This target is a DUF3892 domain-containing protein from Enterobacteriaceae, and the sequence shown may be only one domain of it. The binder is a nanobody, a single antibody domain that reaches its target through three loops, CDR1 to CDR3. Both chains are numbered sequentially from their first residue.

Target sequence: MSTYYVYAVHYDSTHSHIEQLKVAQNGCSFIYWSRQEVVNRIYRRTDEFITAVATGNGNYERGALVIIDPVDGIYYLKTVADWTTRDNLGSLPEY
Starting binder sequence: QVQLVESGGGLVQAGDSLTLSCAASGRTSRIYEMGWFRQHPGKEREFVASIYSFDDYTYYADSVKGRFTISRDDVKNMVYLQMNSLKPEDTAVYYCAASRILSARTSEEYYDYWGQGTQVTVSS

The target site mixes charge with greasy surface. Arg44 and Arg45 bring positive charge, Asp69 and Glu48 bring negative charge, and Leu65, Ile67, Ile68 and Trp83 offer hydrophobic patches, with Tyr43, Pro70 and Tyr75 nearby. In the starting model, binder Glu33 forms a salt bridge with target Arg45, binder Arg105 pairs with target Glu48, and binder Tyr52 and Tyr57 lie against target Tyr43. Every structure and every outcome here is computed; nothing has been measured in a laboratory.

### Trial 1: Ser103Gln

Ser103 sits in CDR3, the longest loop. What happens when this small polar residue becomes a longer polar one?

Result: Ser103Gln is predicted to be severely damaging, so the current lead is still the starting design. There, the backbone of Ser103 hydrogen-bonds to target Arg45. The mutant gives no trustworthy binding pose, so its contacts cannot be read. The longer side chain may simply not fit.

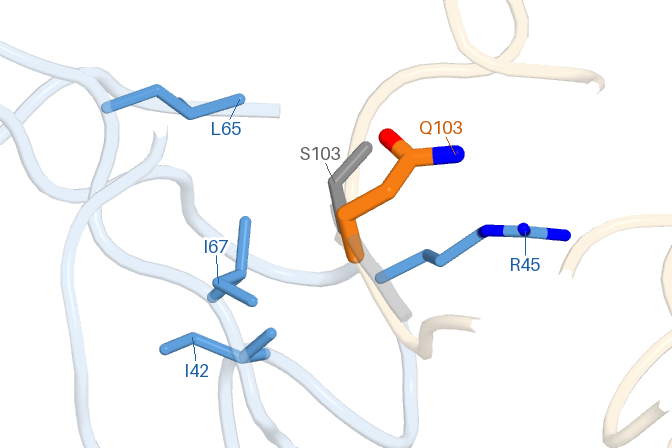
Ser103Gln near target Ile42, Arg45, Leu65 and Ile67, with the old side chain gray, the new one orange and target residues blue. Throughout, dashed lines are the polar contacts of just the one model drawn; the text follows the consensus of the predictions, so the two can differ.

### Trial 2: Ala104Lys

Next door in CDR3, can tiny Ala104 give way to a long, positively charged lysine?

Result: a large loss of affinity is expected, and the edit is dropped. Ala104 rests against target Ile42 and Glu48 in the current lead, whereas the mutant has no dependable pose. Lysine could in principle attract Glu48, so the likelier problem is its length.

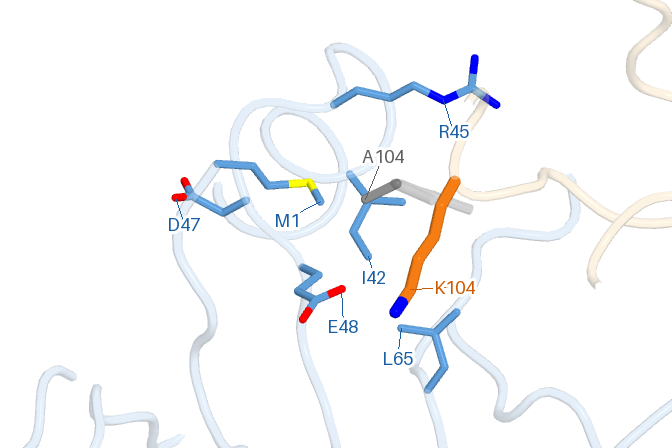
Ala104Lys laid onto the earlier design's pose, with target Met1, Ile42, Arg45, Asp47, Glu48 and Leu65.

### Trial 3: Thr106Tyr

Thr106 is also in CDR3. Does a large aromatic ring serve better here than a compact threonine?

Result: Thr106Tyr is expected to reduce affinity, though less drastically than the two edits before it, and the current lead stands. Both threonine and tyrosine pack against target Arg45, so the listed contacts do not explain the drop.

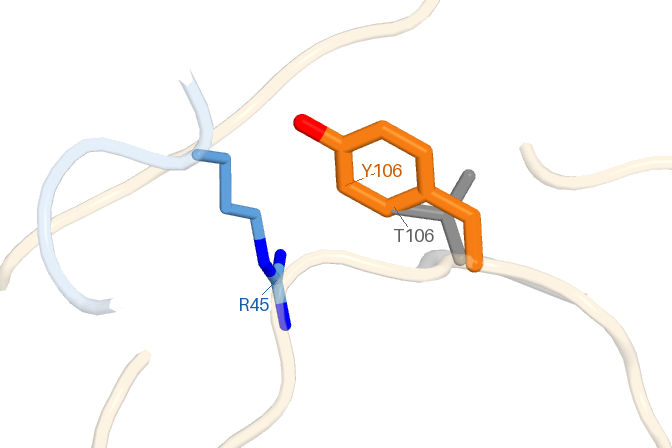
Thr106Tyr beside target Arg45.

### Trial 4: Tyr59Gln

Tyr59 lies at the end of the CDR2 region. What if its aromatic ring is exchanged for a slimmer, polar glutamine?

Result: the edit is predicted to be advantageous, and the mutant becomes the current lead. Tyr59 packs on target Arg45, while Gln59 only grazes it. Around it, Tyr52 now packs on Arg45 and the Tyr57 side chain hydrogen-bonds to the backbone of target Arg44, though Tyr57 no longer packs on Tyr43 and Tyr111 loses its hydrogen bond to Arg45. Less bulk at 59 may let neighboring residues settle better.

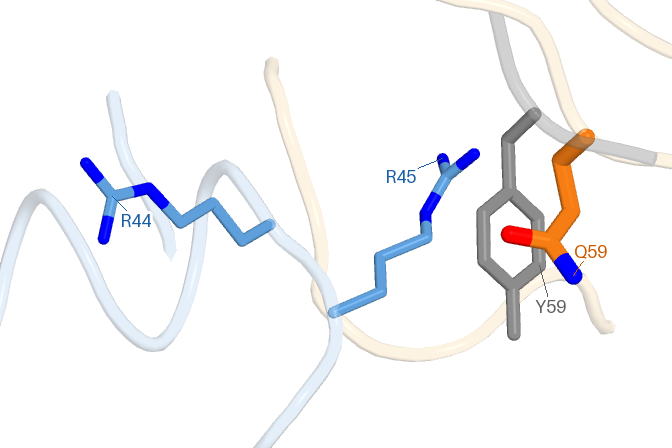
Tyr59Gln near target Arg44 and Arg45.

### Trial 5: Ser53Gly + Gln59Tyr + Arg105Leu

This mutant trims Ser53 in CDR2 to glycine, returns position 59 to tyrosine, and swaps the charged Arg105 of CDR3 for greasy leucine. How does the trio fare?

Result: it is expected to reduce affinity, so none of the edits is kept. Tyr59 packs on Arg45 again, but Tyr52 stops doing so. Arg105 gives up its salt bridge with target Glu48, and Leu105 packs on Glu48 and Leu65 instead. Position 53 has no steady contact either way. The trial cannot say which edit is to blame.

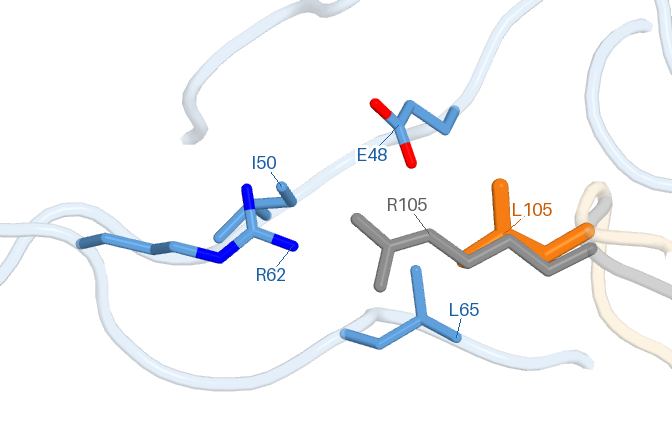
Arg105Leu with target Glu48, Ile50, Arg62 and Leu65.

### Trial 6: Tyr32Asp + Ile101Thr + Ala104Met

One edit falls in CDR1 and two in CDR3: an aromatic becomes an acid, a greasy residue becomes more polar, and a tiny one becomes long. Can the interface absorb all three?

Result: the combination is predicted to be highly damaging, and the current lead is unchanged. In that lead, Tyr32 packs on target Pro70 and its side chain hydrogen-bonds to Pro70's backbone, Ile101 packs on Ile67 and Asp69, and Ala104 packs on Glu48. No reliable pose emerges for the mutant. Placing an acid near target Asp69 may add repulsion, but the edits cannot be separated.

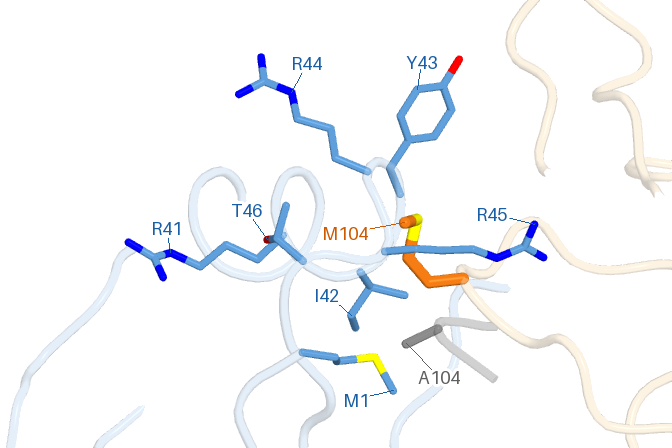
Ala104Met laid onto the earlier design's pose, with target Met1 and the stretch from Arg41 to Thr46.

### Trial 7: Arg105Leu

Here the leucine at position 105 is tried by itself on the current lead. Is the arginine's charge needed?

Result: in this setting it seems so, since a steep fall in affinity is expected and Arg105 stays. The lead's Arg105 pairs with target Glu48 and packs on Leu65, although it also sits near the like-charged Arg62. The mutant yields no confident placement. Losing the salt bridge is a plausible cause.

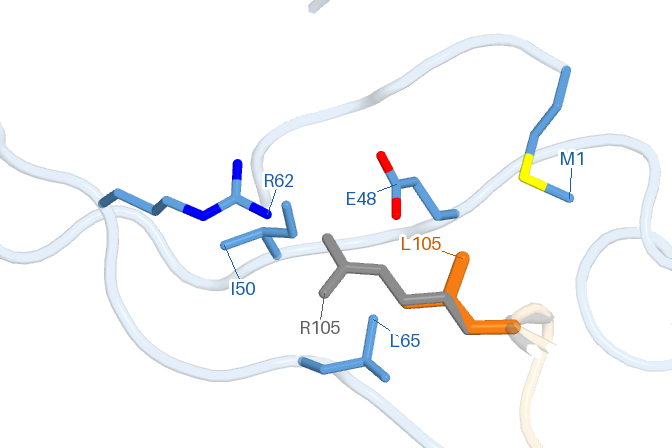
Arg105Leu with target Met1, Glu48, Ile50, Arg62 and Leu65.

### Trial 8: Ser53Gly + Phe54Leu + Arg105Leu

Leucine at 105 now comes with two CDR2 edits: glycine at 53, and leucine in place of the aromatic Phe54. Does the company matter?

Result: this mutant is expected to enhance affinity, and it becomes the current lead with all three edits. Leu105 keeps packing on target Leu65 without the salt bridge to Glu48. Gly53 and Leu54 only brush Tyr43, but Tyr32 gains packing and a hydrogen bond with target Tyr75. The benefit belongs to the set, as Arg105Leu fails alone; a reshaped CDR2 may make room for it.

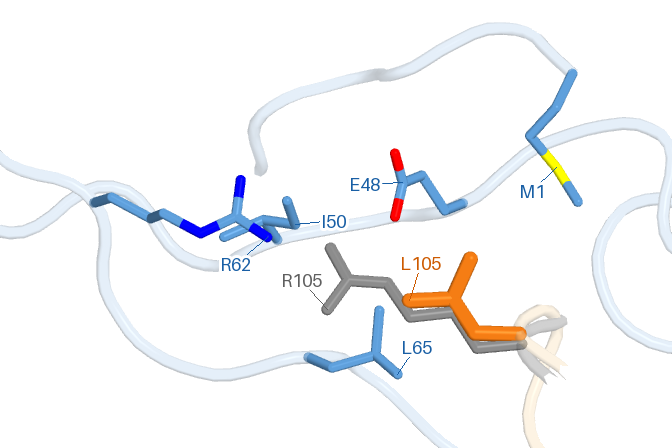
Arg105Leu from the triple mutant, with target Met1, Glu48, Ile50, Arg62 and Leu65.

### Trial 9: Gly53Ala + Ser103Gly + Leu105Asn

Three small shifts follow: a methyl group added at 53, the side chain removed at 103, and leucine made polar at 105. Are they small enough?

Result: no, the mutant is predicted to be severely damaging, and the lead carries on unaltered. Its Ser103 backbone bonds to target Arg45 and its Leu105 packs on Leu65, but the mutant's pose is too uncertain to show what replaces them. Polar asparagine is a poor match for Leu65, though the blame remains shared.

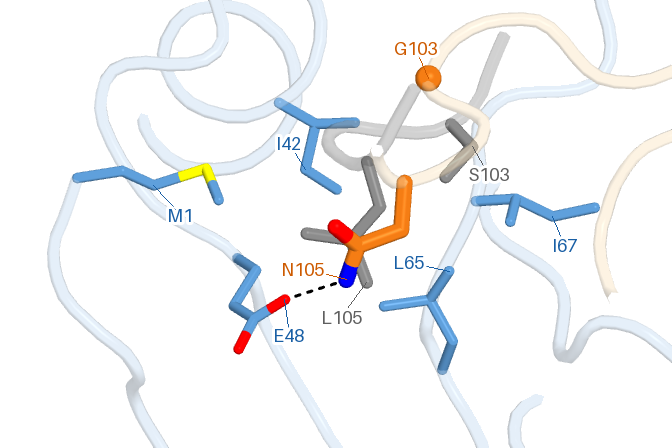
Ser103Gly and Leu105Asn near target Met1, Ile42, Glu48, Leu65 and Ile67.

### Trial 10: Tyr32Asp + Tyr52His + Gly53Asp

Two tyrosines, one in CDR1 and one in CDR2, are replaced along with Gly53, and two of the newcomers are acids. What is the effect?

Result: a large loss of affinity is expected, and nothing is carried forward. The lead's Tyr32 packs on target Pro70 and Tyr75 and hydrogen-bonds to Tyr75; Tyr52 packs on Tyr43 and Arg45 and its side chain bonds to Tyr43's backbone. The mutant has no credible pose. Losing two aromatic contacts probably hurts, but no single edit is isolated.

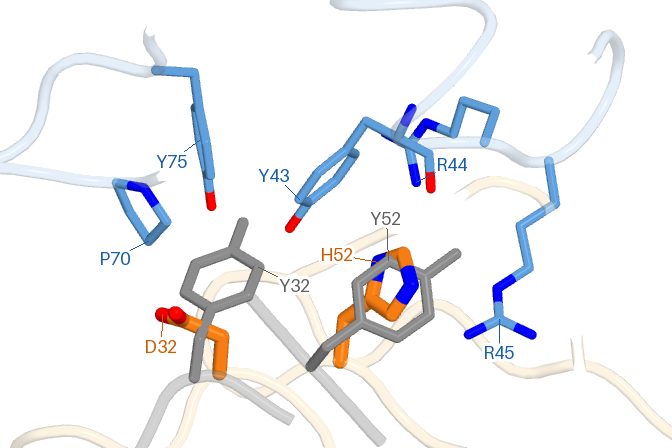
Tyr32Asp and Tyr52His with target Tyr43, Arg44, Arg45, Pro70 and Tyr75.

### Trial 11: Tyr32Ser + Asp55Val + Ile101Val

This mutant shrinks Tyr32 in CDR1, removes the charge of Asp55 in CDR2, and shaves a little off Ile101 in CDR3. Can it hold on?

Result: it is expected to reduce affinity, and the lead is retained. Ser32 merely grazes Pro70 and loses Tyr75, while Val55 no longer makes the hydrogen bond that Asp55 forms with target Tyr43. Val101 still packs on Ile67 and Asp69 but not on Ala81. The fewer aromatic and polar contacts fit the decline, without showing which edit weighs most.

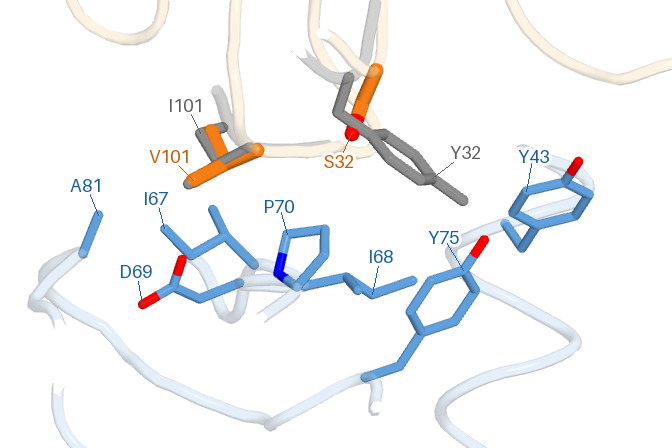
Tyr32Ser and Ile101Val near target Tyr43, Ile67, Ile68, Asp69, Pro70, Tyr75 and Ala81.

### Trial 12: Ser103Asp

Aspartate is only slightly larger than serine but carries a negative charge. Does it suit position 103, close to target Arg45?

Result: Ser103Asp is predicted to be very damaging, and serine remains. Opposite charges might be expected to help beside Arg45, yet the model finds no confident pose. With only the lead's backbone hydrogen bond to Arg45 to compare, the contacts do not explain why.

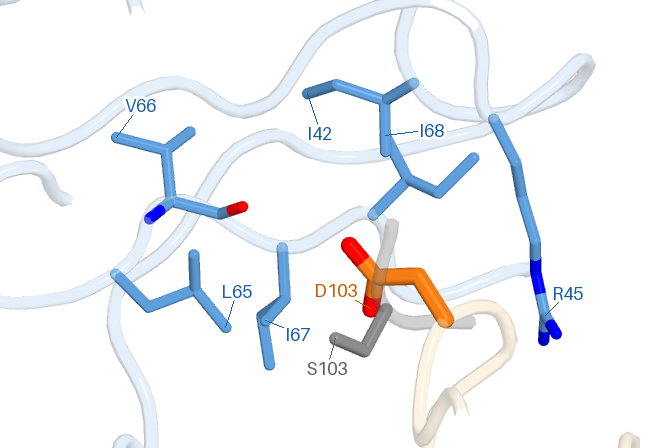
Ser103Asp with target Ile42, Arg45, Leu65, Val66, Ile67 and Ile68.

### Trial 13: Leu105Ser

What does position 105 do if its greasy leucine becomes small, polar serine, with nothing else altered?

Result: affinity is expected to fall sharply, so Leu105 stays in the lead. Leucine packs on target Leu65; serine hardly reaches it. Tyr32 also loses Tyr75, and Tyr52 stops packing on Tyr43, despite new hydrogen bonds from Leu54's backbone to Tyr43 and from Tyr57 to Arg44. Lost hydrophobic contact is the likely reason.

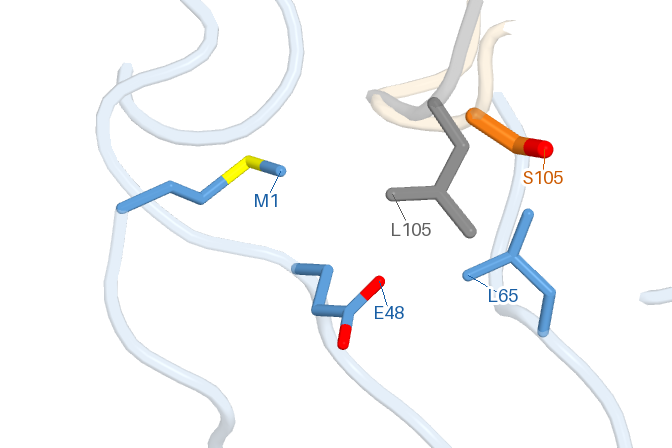
Leu105Ser with target Met1, Glu48 and Leu65.

### Trial 14: Asp55Phe

Asp55 in CDR2 is small and charged. Would a big aromatic ring do more against this tyrosine-rich surface?

Result: it is expected to reduce affinity, and the edit is not adopted. Asp55 hydrogen-bonds to target Tyr43, while Phe55 finds no steady partner. In CDR3, Arg100 also loses contacts with Ala81 and Asp82. Phenylalanine's side chain cannot replace the lost hydrogen bond, which probably contributes.

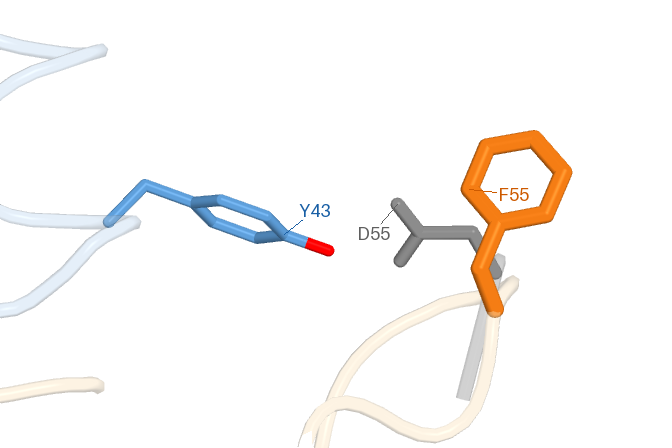
Asp55Phe beside target Tyr43.

### Trial 15: Gln59Val

Position 59 returns, this time trading polar glutamine for compact, greasy valine. Does it need polarity?

Result: apparently not, as the edit is predicted to be advantageous and the mutant becomes the current lead. Val59 touches target Arg45 less than Gln59 does, yet Tyr111 regains a hydrogen bond to Arg45 and Leu105 now packs on Glu48 too. As with the earlier change from tyrosine, a slimmer side chain may help the surroundings more than direct contact does.

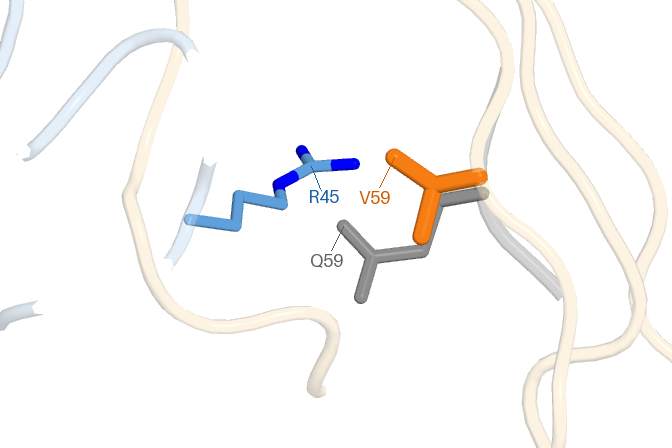
Gln59Val beside target Arg45.

### Trial 16: Glu33Thr

Glu33, in CDR1, is acidic. Can neutral, shorter threonine stand in for it?

Result: the swap is expected to reduce affinity greatly, and Glu33 is kept. In the lead it forms a salt bridge with target Arg45; threonine has no charge to offer, and the mutant lacks a reliable pose. The missing charge pair is the natural suspect.

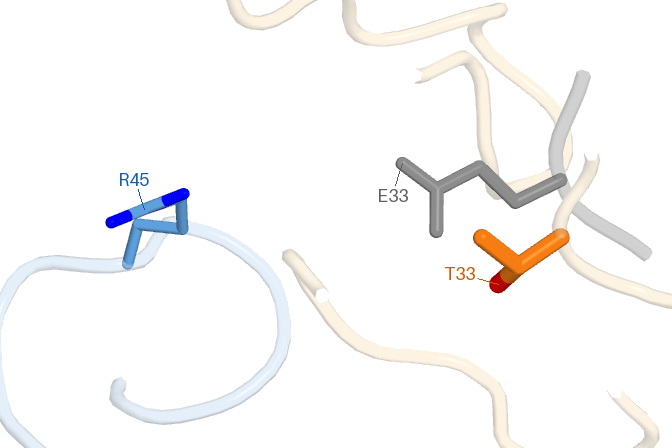
Glu33Thr beside target Arg45.

### Trial 17: Ser103Arg

How does position 103 respond to a long, positively charged arginine?

Result: Ser103Arg is predicted to be severely damaging, and serine stays once more. The backbone hydrogen bond to target Arg45 survives, and the new side chain even packs on Leu65 and Ile67. But it brings positive charge close to Arg45, and Tyr32 loses Tyr75. Repulsion and bulk may together outweigh the added packing.

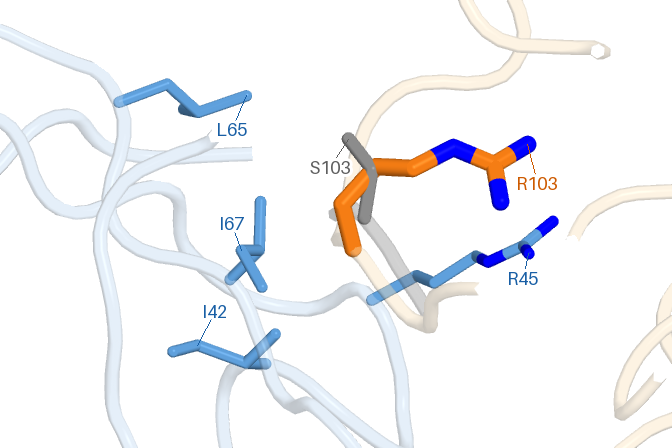
Ser103Arg with target Ile42, Arg45, Leu65 and Ile67.

### Trial 18: Ser50Arg + Tyr52Phe + Ser103Tyr

Two CDR2 edits, a serine made basic and a tyrosine stripped of its hydroxyl, join a bulky aromatic at 103. Does the interface accept them?

Result: the mutant is predicted to be highly damaging, and the current lead survives. There, Ser50 hydrogen-bonds to target Arg45, and the Tyr52 side chain bonds to the backbone of Tyr43. No dependable pose appears for the mutant. Arginine at 50 may repel Arg45, but the three effects are entangled.

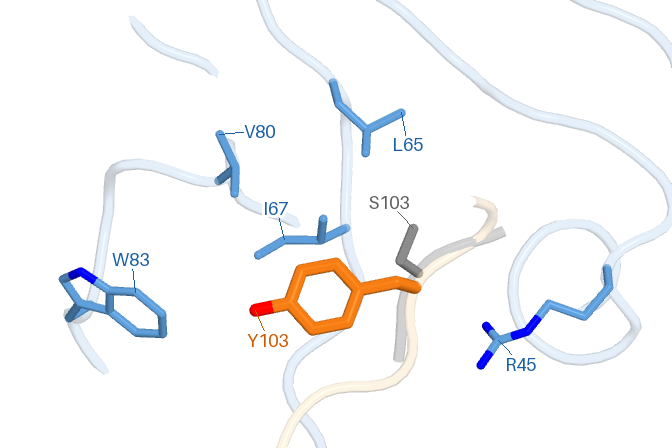
Ser103Tyr with target Arg45, Leu65, Ile67, Val80 and Trp83.

### The final design

The best design overall is the mutant from trial 15. Relative to the start it carries Ser53Gly + Phe54Leu + Tyr59Val + Arg105Leu, and its affinity is predicted to be far better.

Final binder sequence: QVQLVESGGGLVQAGDSLTLSCAASGRTSRIYEMGWFRQHPGKEREFVASIYGLDDYTVYADSVKGRFTISRDDVKNMVYLQMNSLKPEDTAVYYCAASRILSALTSEEYYDYWGQGTQVTVSS

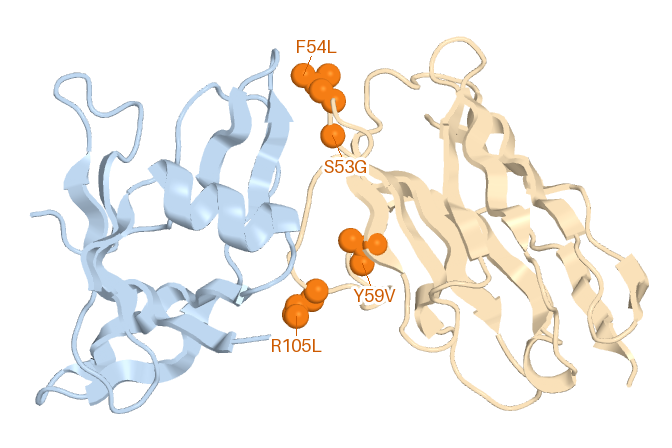
The whole final complex, with the target pale blue, the binder pale orange and the side chains that differ from the start shown as orange spheres.

### What this target wants from a binder

The predictions favor an acid at binder position 33, where Glu33 pairs with target Arg45. They also favor Asp55, whose hydrogen bond to target Tyr43 is lost with phenylalanine and, in a combination, with valine. Tyrosines at 32 and 52 serve the Tyr43, Pro70 and Tyr75 surface, although their replacements were tried only in groups.

In CDR3, position 103 should stay serine: every substitute fares much worse, though glycine and tyrosine came with other edits, and no single property explains them all. Position 104 appears to want a small residue, since lysine fails alone and methionine fails in company. Position 105 depends on context. Leucine suits target Leu65 once glycine and leucine occupy 53 and 54, but not on the earlier lead, and serine then loses that packing. Thr106 is better left alone than made aromatic.

Position 59 favors a slim side chain over tyrosine, even at the cost of contact with target Arg45. The broader lesson is to match charge around Arg45, keep greasy contact with Leu65, avoid bulk at 103 and 104, and judge an edit by its effect on its neighbors as well as by its own contacts.